# Maturing a nanobody against a Bacillus DUF6973 domain

## The two sequences and the site

The target is a DUF6973 domain-containing protein from Bacillus, and the sequence shown may be one domain of it. The binder is a nanobody of 119 residues, numbered sequentially along the chain.

Target sequence: MNMAKAYYPSSTHNGKGDAFRHSYWNALMCKSIGCSNAKIVADNHERYNPGPQKEHDMDYYNNQKGRDMYQWRVHNGWSVSPQAMADNLRQDIRNGLLKYISYQYDSNGSLWWTNQ

Starting binder: EVQLQESGGGLVQAGGSLRLSCAASGRTFDRSAVGWFRQAPGKEREFVAEIIPKDGKPYYADSVKGRFTISRDNAKNTVYLQMNSLKPEDTAVYYCAAFDEDVEFYAYWGQGTQVTVSS

Computed backbone of the complex, before any changes:
């Protein structure tokens, strides 16, 4: 089931739910295939999907933050269960460590930190 | 659930060709990205190629680009890796894997098939 929808039900496209989804996907891939391969696959899927450069910049950034979180948990000997990683990323979003696109001051959208 | 079975590995001389097959059973293969990965003795598993489902767009590792071709036959529920101009450094166990769209990662893996390229 889609955890991003469950945690961020009011999030619109390019919002905080998308930040969670991209970072969590990459963390799960690191667990499954290693972070080097996870980056290759994530970049392939990102290049496959056309769109504005700021959306790609956001997605590349959030993808990397998910992989970083996985590596940090492994480095510290912490659990890498799907739930533990999801909880970590929700905290990261609350603390402003990921990015999303806001249309509040720019109808074309601009990159913002997830605590803004 | 998806179960994957690789076949087509073997021993081949450098410069030769092999075609690997990844046959799937269970749910429909046509909605999943499928990838090939390989692991040489004492090395980490590495990405080789991926085919994304919507229009079948392929992606390749730089080390195999121009020599390997990934393709999909949805009627047979099978993905192929055509390997041409093989080099000794291509020697590895080759694994196919399928992307699970519900959990958004490569969740299903085959058992692997050995490819050995002799000089």

Every judgement of binding below comes from a computed prediction of the interface, and the structures are modelled too; nothing here was measured.

The site is mostly helical. The target's W25, L28, M29, I33, I40 and V41 offer a greasy surface, N37, N44, R47 and Y48 add polar and aromatic features, and M1 lies in a nearby loop. In the starting model, the binder's framework residues F37, F47 and W109 covered I33, I40 and V41, while the backbones of R45 and F47 hydrogen-bonded to N37. CDR2 worked around N44, H45 and Y48, and CDR3 lay along W25, L28 and V41.

Each round tested one or more substitutions on the current lead, which was replaced only when a variant was predicted to bind better.

## Round 1: F99Y, D102G, E104T, Y106D

The entry for this four-substitution CDR3 variant carried a predicted verdict of impaired binder, so the start remained the current lead. F99 and E104 had both lain against the target's W25, and Y106 had covered V41. The variant could not be placed reliably, so its new contacts are unknown. Y106D probably hurt by setting a charge beside greasy V41, but the four changes were not separated.

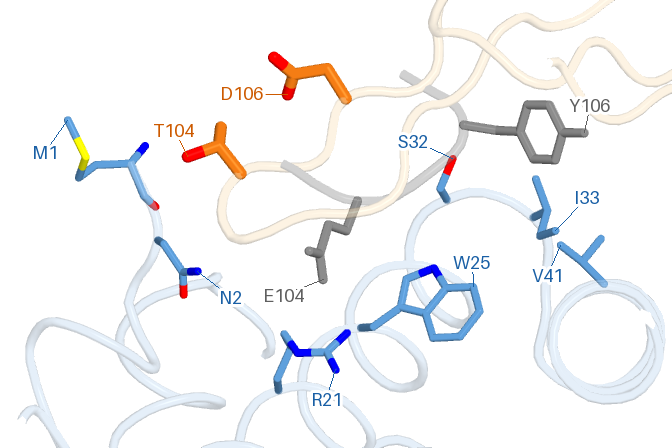
Substitutions E104T and Y106D near the target's W25, S32 and V41, with the variant laid onto the earlier pose; old side chains are gray, new ones orange and target residues blue. Throughout, dashed lines are the polar contacts of just the one model drawn; a bond that most other predictions lack is treated as absent in the text.

## Round 2: E50G

Swapping in E50G was predicted to leave the binder a weaker binder of the target, and the current lead stayed. E50, in CDR2, had hydrogen-bonded to the target's N44 and H45. Glycine has no side chain with which to replace those bonds, which likely explains the loss, although the model gave no dependable pose for the variant.

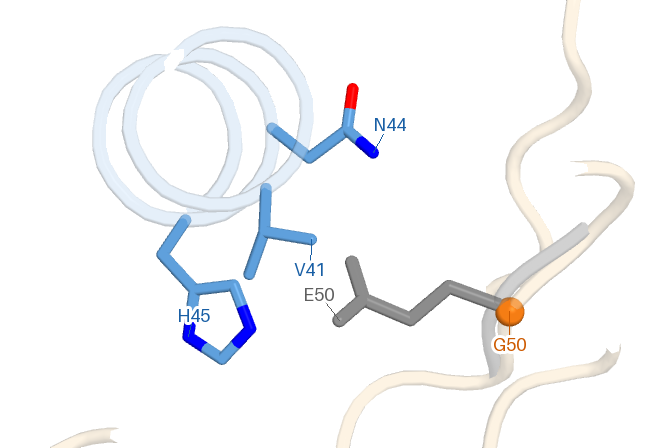
Substitution E50G beside the target's N44 and H45, with the variant laid onto the earlier pose.

## Round 3: I52Q, D55E, Y59R, F105E

The predicted verdict on this combination was reduced binding, and the current lead was kept. I52, D55 and Y59 had all met the target's Y48 from CDR2, and F105 had rested on L28 from CDR3. No trustworthy arrangement emerged for the variant. One plausible problem was F105E, which put a charge against a greasy leucine, but the blame cannot be divided among the four.

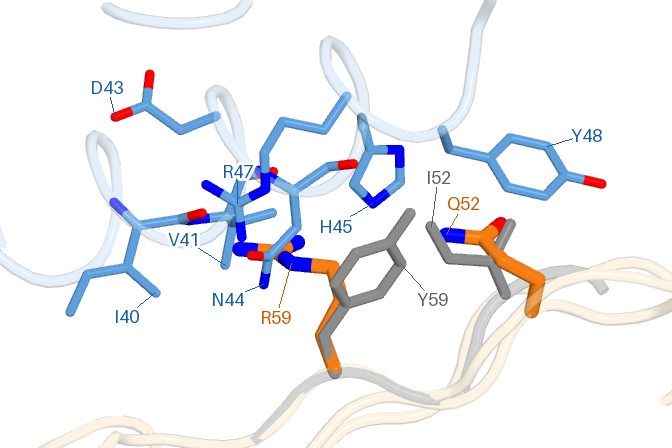
Substitutions Y59R and I52Q near the target's N44, H45, R47 and Y48, with the variant laid onto the earlier pose.

## Round 4: Y59F

With Y59F, predicted binding held steady, and the current lead was unchanged. The CDR2 tyrosine had used its side chain to hydrogen-bond to the backbone of the target's N44 and Y48. Phenylalanine lost those bonds but lay against N44, R47 and Y48. The retained aromatic ring probably made up for the missing hydroxyl.

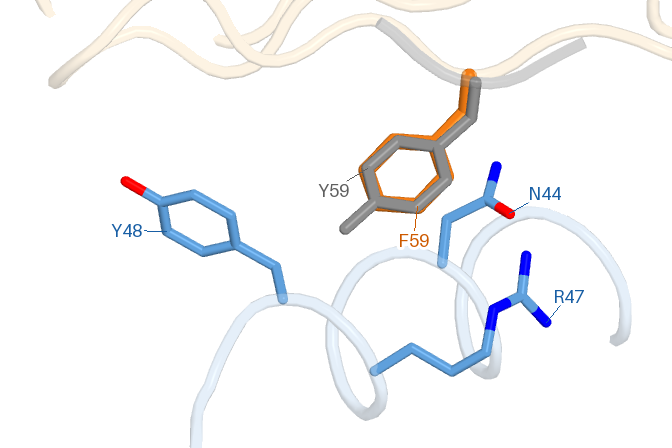
Substitution Y59F against the target's N44, R47 and Y48.

## Round 5: I52T, K57Y, Y59E, Y106L

The entry for this variant was predicted to be an equivalent binder, so the current lead stayed in place. In CDR2, T52 made only slight contact with N44 and Y48, Y57 still covered Y48, and E59 formed a salt bridge with the target's R47, a natural pairing of opposite charges. In CDR3, L106 lost its predecessor's hold on S32 and V41. D55 also let go of Y48, while F99 reached V41 and E104 reached M3 and Y24. Gains and losses may have offset one another, but no single substitution can be scored from this round.

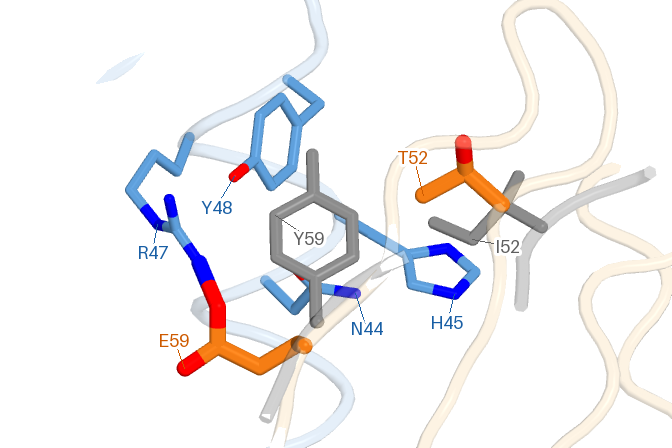
Substitutions Y59E and I52T near the target's N44, R47 and Y48.

## Round 6: D55S

Swapping in D55S was predicted to leave the nanobody a weaker binder of the target, and the current lead was retained. D55, in CDR2, had both hydrogen-bonded to the target's Y48 and lain against it. Serine is smaller and uncharged, so it probably could not do both jobs as well. The variant's own contacts could not be read with confidence.

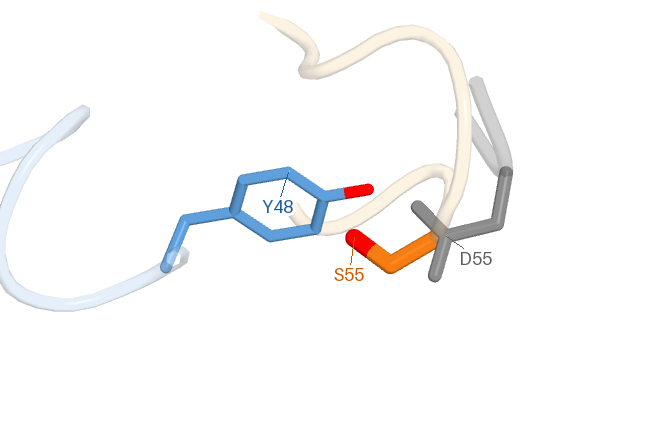
Substitution D55S beside the target's Y48.

## Round 7: E104P

The predicted verdict on E104P was improved binding, and this variant became the current lead. E104, in CDR3, had touched the target's R21 and W25 and bonded to W25 through its backbone. P104 kept only the contact with W25, while neighboring F99 gained contacts with V41 and H45. A nonpolar, rigid proline may suit the tryptophan better than a charged side chain.

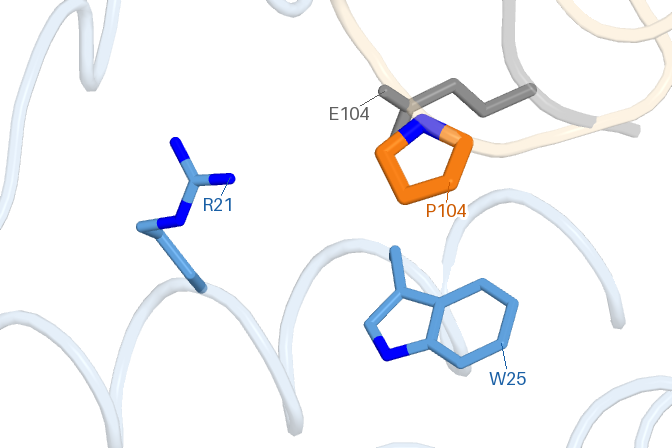
Substitution E104P near the target's R21 and W25.

## Round 8: V103R

With V103R, binding was predicted to weaken, so the E104P design remained the current lead. V103, in CDR3, had rested against the target's K5, and R103 found no lasting partner. Two positive charges close together would be unfavorable, which may be the reason. Elsewhere, F99 lost V41 and the backbone of P53 lost its bond to Y48, although K54 and D55 picked up contacts with that tyrosine.

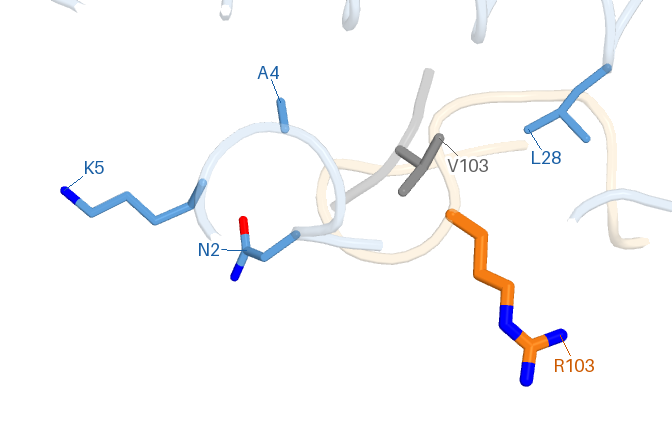
Substitution V103R near the target's K5 and L28.

## Round 9: F105L

The entry for the F105L variant carried a predicted verdict of improved binder, and it became the current lead. F105 had lain on the target's L28; L105 covered both L28 and M29. A flexible, greasy leucine probably matched these two greasy side chains well. D55 lost its contacts with Y48 in this model, yet the overall prediction still rose.

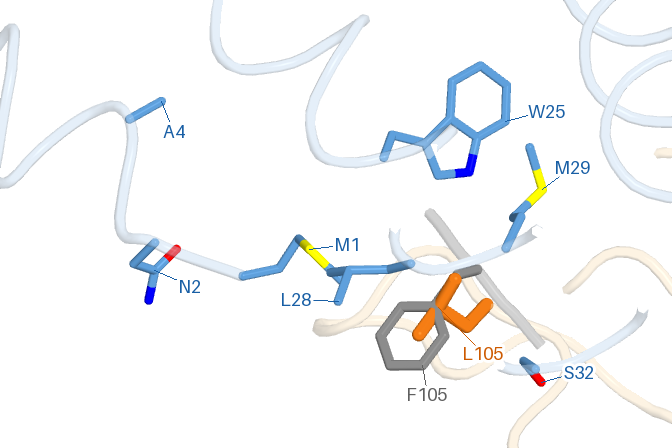
Substitution F105L against the target's L28 and M29.

## Round 10: I52V, P53R, Y59D, Y106K

Swapping in this set was predicted to leave a far weaker binder of the target, and the current lead stayed. I52 and Y59 had lain against the target's Y48, P53 had bonded to it through its backbone, and Y106 had covered V41. The variant had no reliable pose. Y106K placed a charge where a greasy contact had been, a likely but unproven contributor among the four.

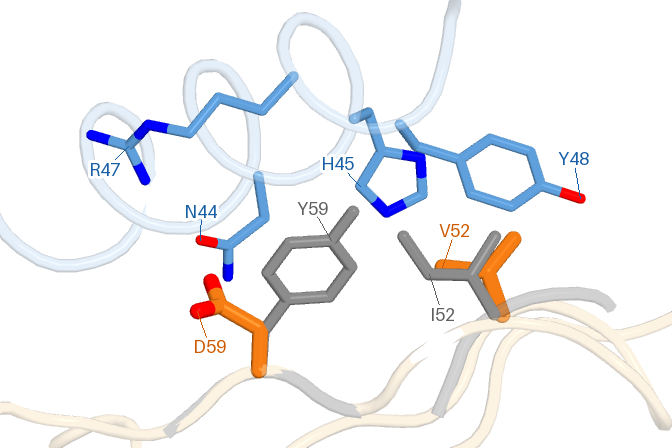
Substitutions I52V and Y59D near the target's N44, H45 and Y48, with the variant laid onto the earlier pose.

## Round 11: K57I

The predicted verdict on K57I was unchanged binding, so the current lead was kept. Both the CDR2 lysine and its isoleucine replacement lay against the target's Y48. It seems that contact needed bulk more than charge. F99 lost its contact with V41, with no net effect on the prediction.

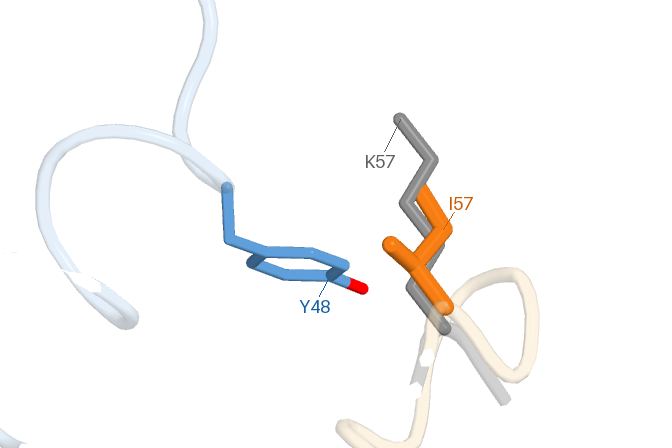
Substitution K57I against the target's Y48.

## Round 12: K54R, F99L, D102R, L105H

With these four substitutions, binding was predicted to weaken greatly, and the current lead remained. L105 had filled the space by the target's L28 and M29, and F99 had met V41 and H45; K54 had only grazed Y48, and D102 had no stable partner. The variant's placement was too uncertain to read. Histidine is more polar than leucine and so probably less at home by L28 and M29, but its share of the loss is unknown.

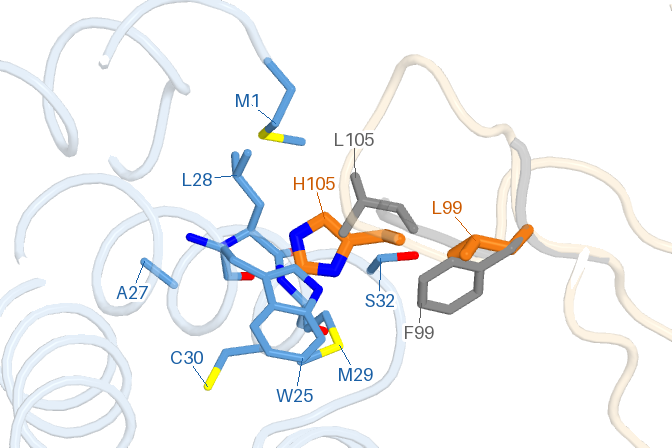
Substitutions L105H and F99L near the target's W25, L28 and M29, with the variant laid onto the earlier pose.

## Round 13: F99G, D102E, P104N, Y106D

The entry for this CDR3 variant was predicted to be an impaired binder, leaving the current lead in place. The model moved the nanobody to a different pose. G99 and N104 only brushed the target's W72, E102 met L97, and D106 hydrogen-bonded to H75. Gone were the contacts of F99 with V41 and H45, and of P104 with M1 and W25. Losing so much greasy surface probably loosened the original arrangement, though no one change can be singled out.

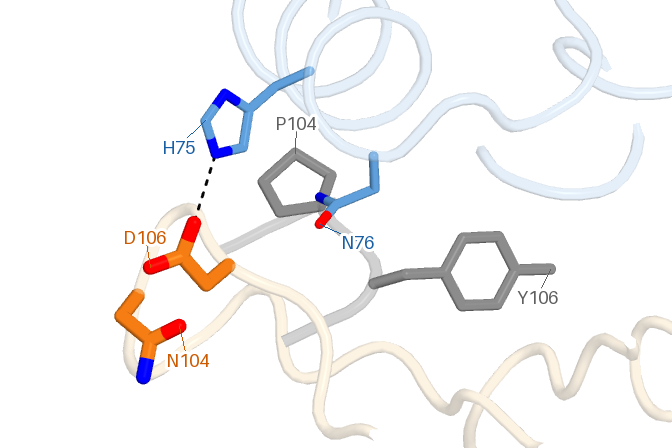
Substitutions Y106D and P104N near the target's H75 and N76, with the old binder laid onto the new pose.

## Round 14: R31I, G56D, D102S, V103R

Swapping in these four was predicted to leave a stronger binder of the target, and the variant became the current lead. I31 in CDR1 and D56 in CDR2 touched nothing steadily, while S102 and R103 in CDR3 only skimmed the target's M1. D55 regained Y48 and F99 met W25, but E50 and I52 lost H45, and P53 lost its backbone bond to Y48. These contacts do not clearly explain the gain, and none of the four can claim it.

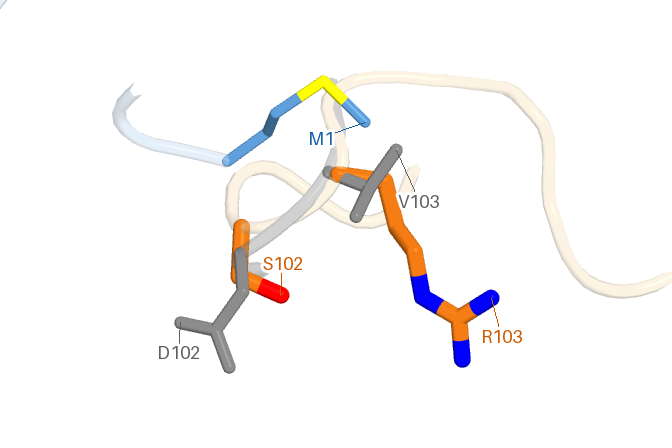
Substitutions D102S and V103R near the target's M1.

## Round 15: L105P

The predicted verdict on L105P was greatly reduced binding, and the current lead stayed. L105 had covered the target's L28 and M29. Proline is smaller and more rigid, so it probably could not fill the same space. The model offered no dependable pose in which to check this.

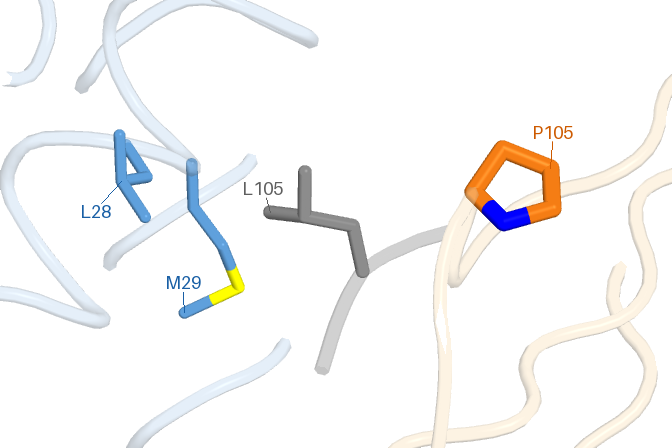
Substitution L105P near the target's L28 and M29, with the variant laid onto the earlier pose.

## Round 16: E50F, D55L, R103V, Y106V

With this combination, predicted binding weakened greatly, so the current lead was retained. E50 had hydrogen-bonded to the target's N44 and D55 to Y48, Y106 had covered V41, and R103 had lightly touched M1. The replacement pose was unreliable. Phenylalanine and leucine side chains cannot form the hydrogen bonds the two acids had made, a probable cost, although the effects were not separated.

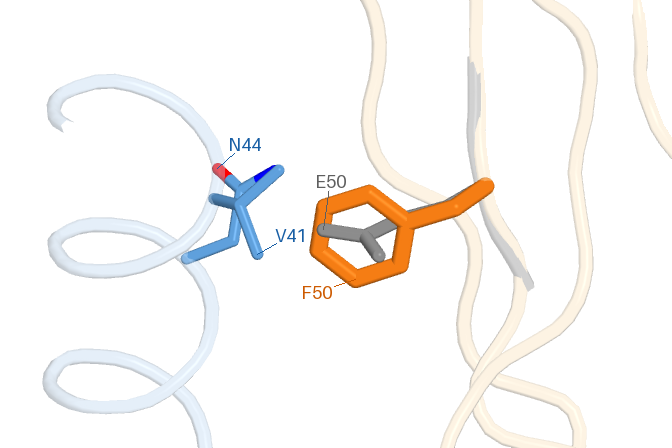
Substitution E50F near the target's V41 and N44, with the variant laid onto the earlier pose.

## Round 17: K54R, E101K, R103Y, L105P

The entry for this variant carried a predicted verdict of severely impaired binder, and the current lead remained. K54 and R103 had made only glancing contacts, with Y48 and M1, and E101 had none that lasted. L105 had the firm hold, on L28 and M29. L105P alone had already been predicted to be very costly, so it may account for much of this loss; the other three remain unresolved.

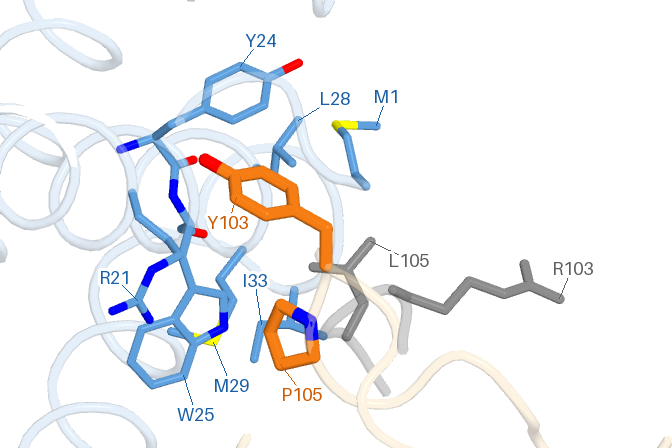
Substitutions R103Y and L105P near the target's M1, W25, L28 and M29, with the variant laid onto the earlier pose.

## Round 18: I52V

Swapping in I52V was predicted to leave a far weaker binder of the target, and the current lead was kept. V52 still lay against the target's Y48, but D55 lost its hydrogen bond and its contact there, and K57 lost its contact too. The damage appeared around the substitution rather than at it. Why so small a change had so large a predicted effect is not clear from the contacts.

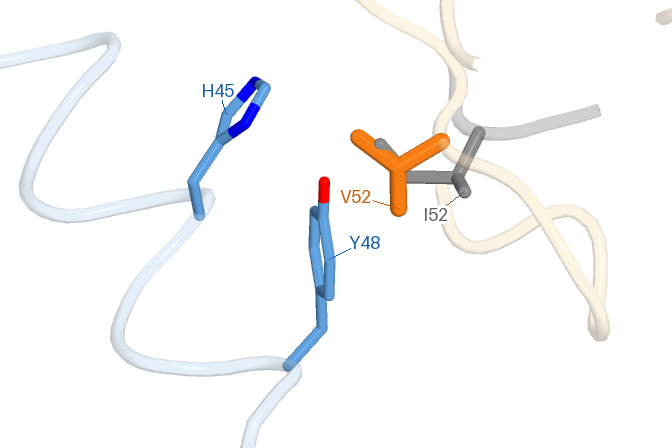
Substitution I52V near the target's H45 and Y48.

## Round 19: Y106T

The predicted verdict on Y106T was greatly reduced binding, and the current lead stood. Y106, in CDR3, had covered the target's V41. Threonine is much smaller and has no aromatic ring, so it probably left that greasy surface exposed. No confident placement was available to show what replaced the contact.

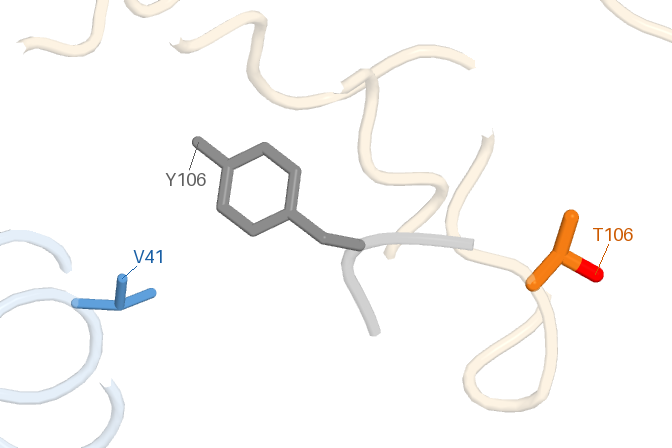
Substitution Y106T near the target's V41, with the variant laid onto the earlier pose.

## The resulting design

The best design was the Round 14 variant, which carries R31I, G56D, D102S, V103R, E104P and F105L relative to the start. It was predicted to bind far better than the starting nanobody, with moderate confidence in the modelled interface.

Final binder: EVQLQESGGGLVQAGGSLRLSCAASGRTFDISAVGWFRQAPGKEREFVAEIIPKDDKPYYADSVKGRFTISRDNAKNTVYLQMNSLKPEDTAVYYCAAFDESRPLYAYWGQGTQVTVSS

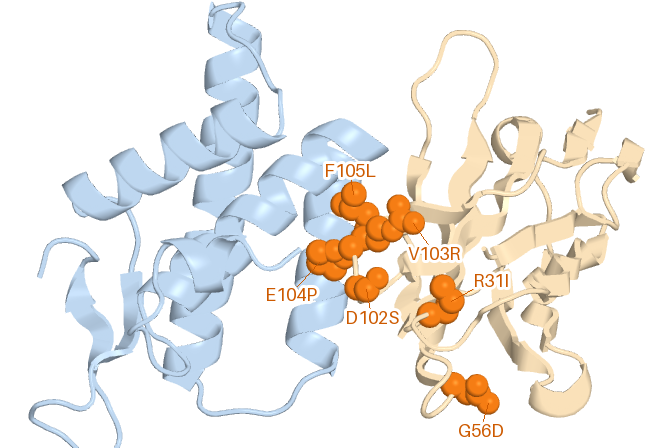
The whole final complex, with the target in pale blue, the binder in pale orange and the side chains that differ from the start as orange spheres.

## What this target wants from a binder

The predictions favor a greasy CDR3 tip. Position 105 carries much of it: leucine suited the target's L28 and M29, and proline there was very costly. Position 104 favored proline against W25. Position 106 favored tyrosine over V41; threonine was very costly, and charged replacements appeared only in losing combinations, though leucine was tolerated in one mixed variant. An aromatic residue at 99 looks sensible near W25, but its replacements were never tested alone.

In CDR2, the predictions favor keeping the acids at 50 and 55, which can hydrogen-bond to N44 and Y48. The contact made by D55 came and went between models, so its exact role is less certain. Isoleucine at 52 is the safer choice, because valine alone was very costly in the later lead, even though threonine was tolerated in an earlier mixed variant. Position 59 accepted phenylalanine in place of tyrosine, and position 57 accepted isoleucine in place of lysine, so both have some freedom as long as they cover the area around Y48.

The framework contacts with I33, N37, I40 and V41 persisted and were never varied, so they are best left alone. Arginine at 103 was predicted to hurt in one lead yet belonged to a winning combination in the next, a reminder that a substitution's value depends on the design around it. Above all, the predictions advise against placing charge or small polar groups on the greasy helical surface, or removing the acids that serve its polar edge.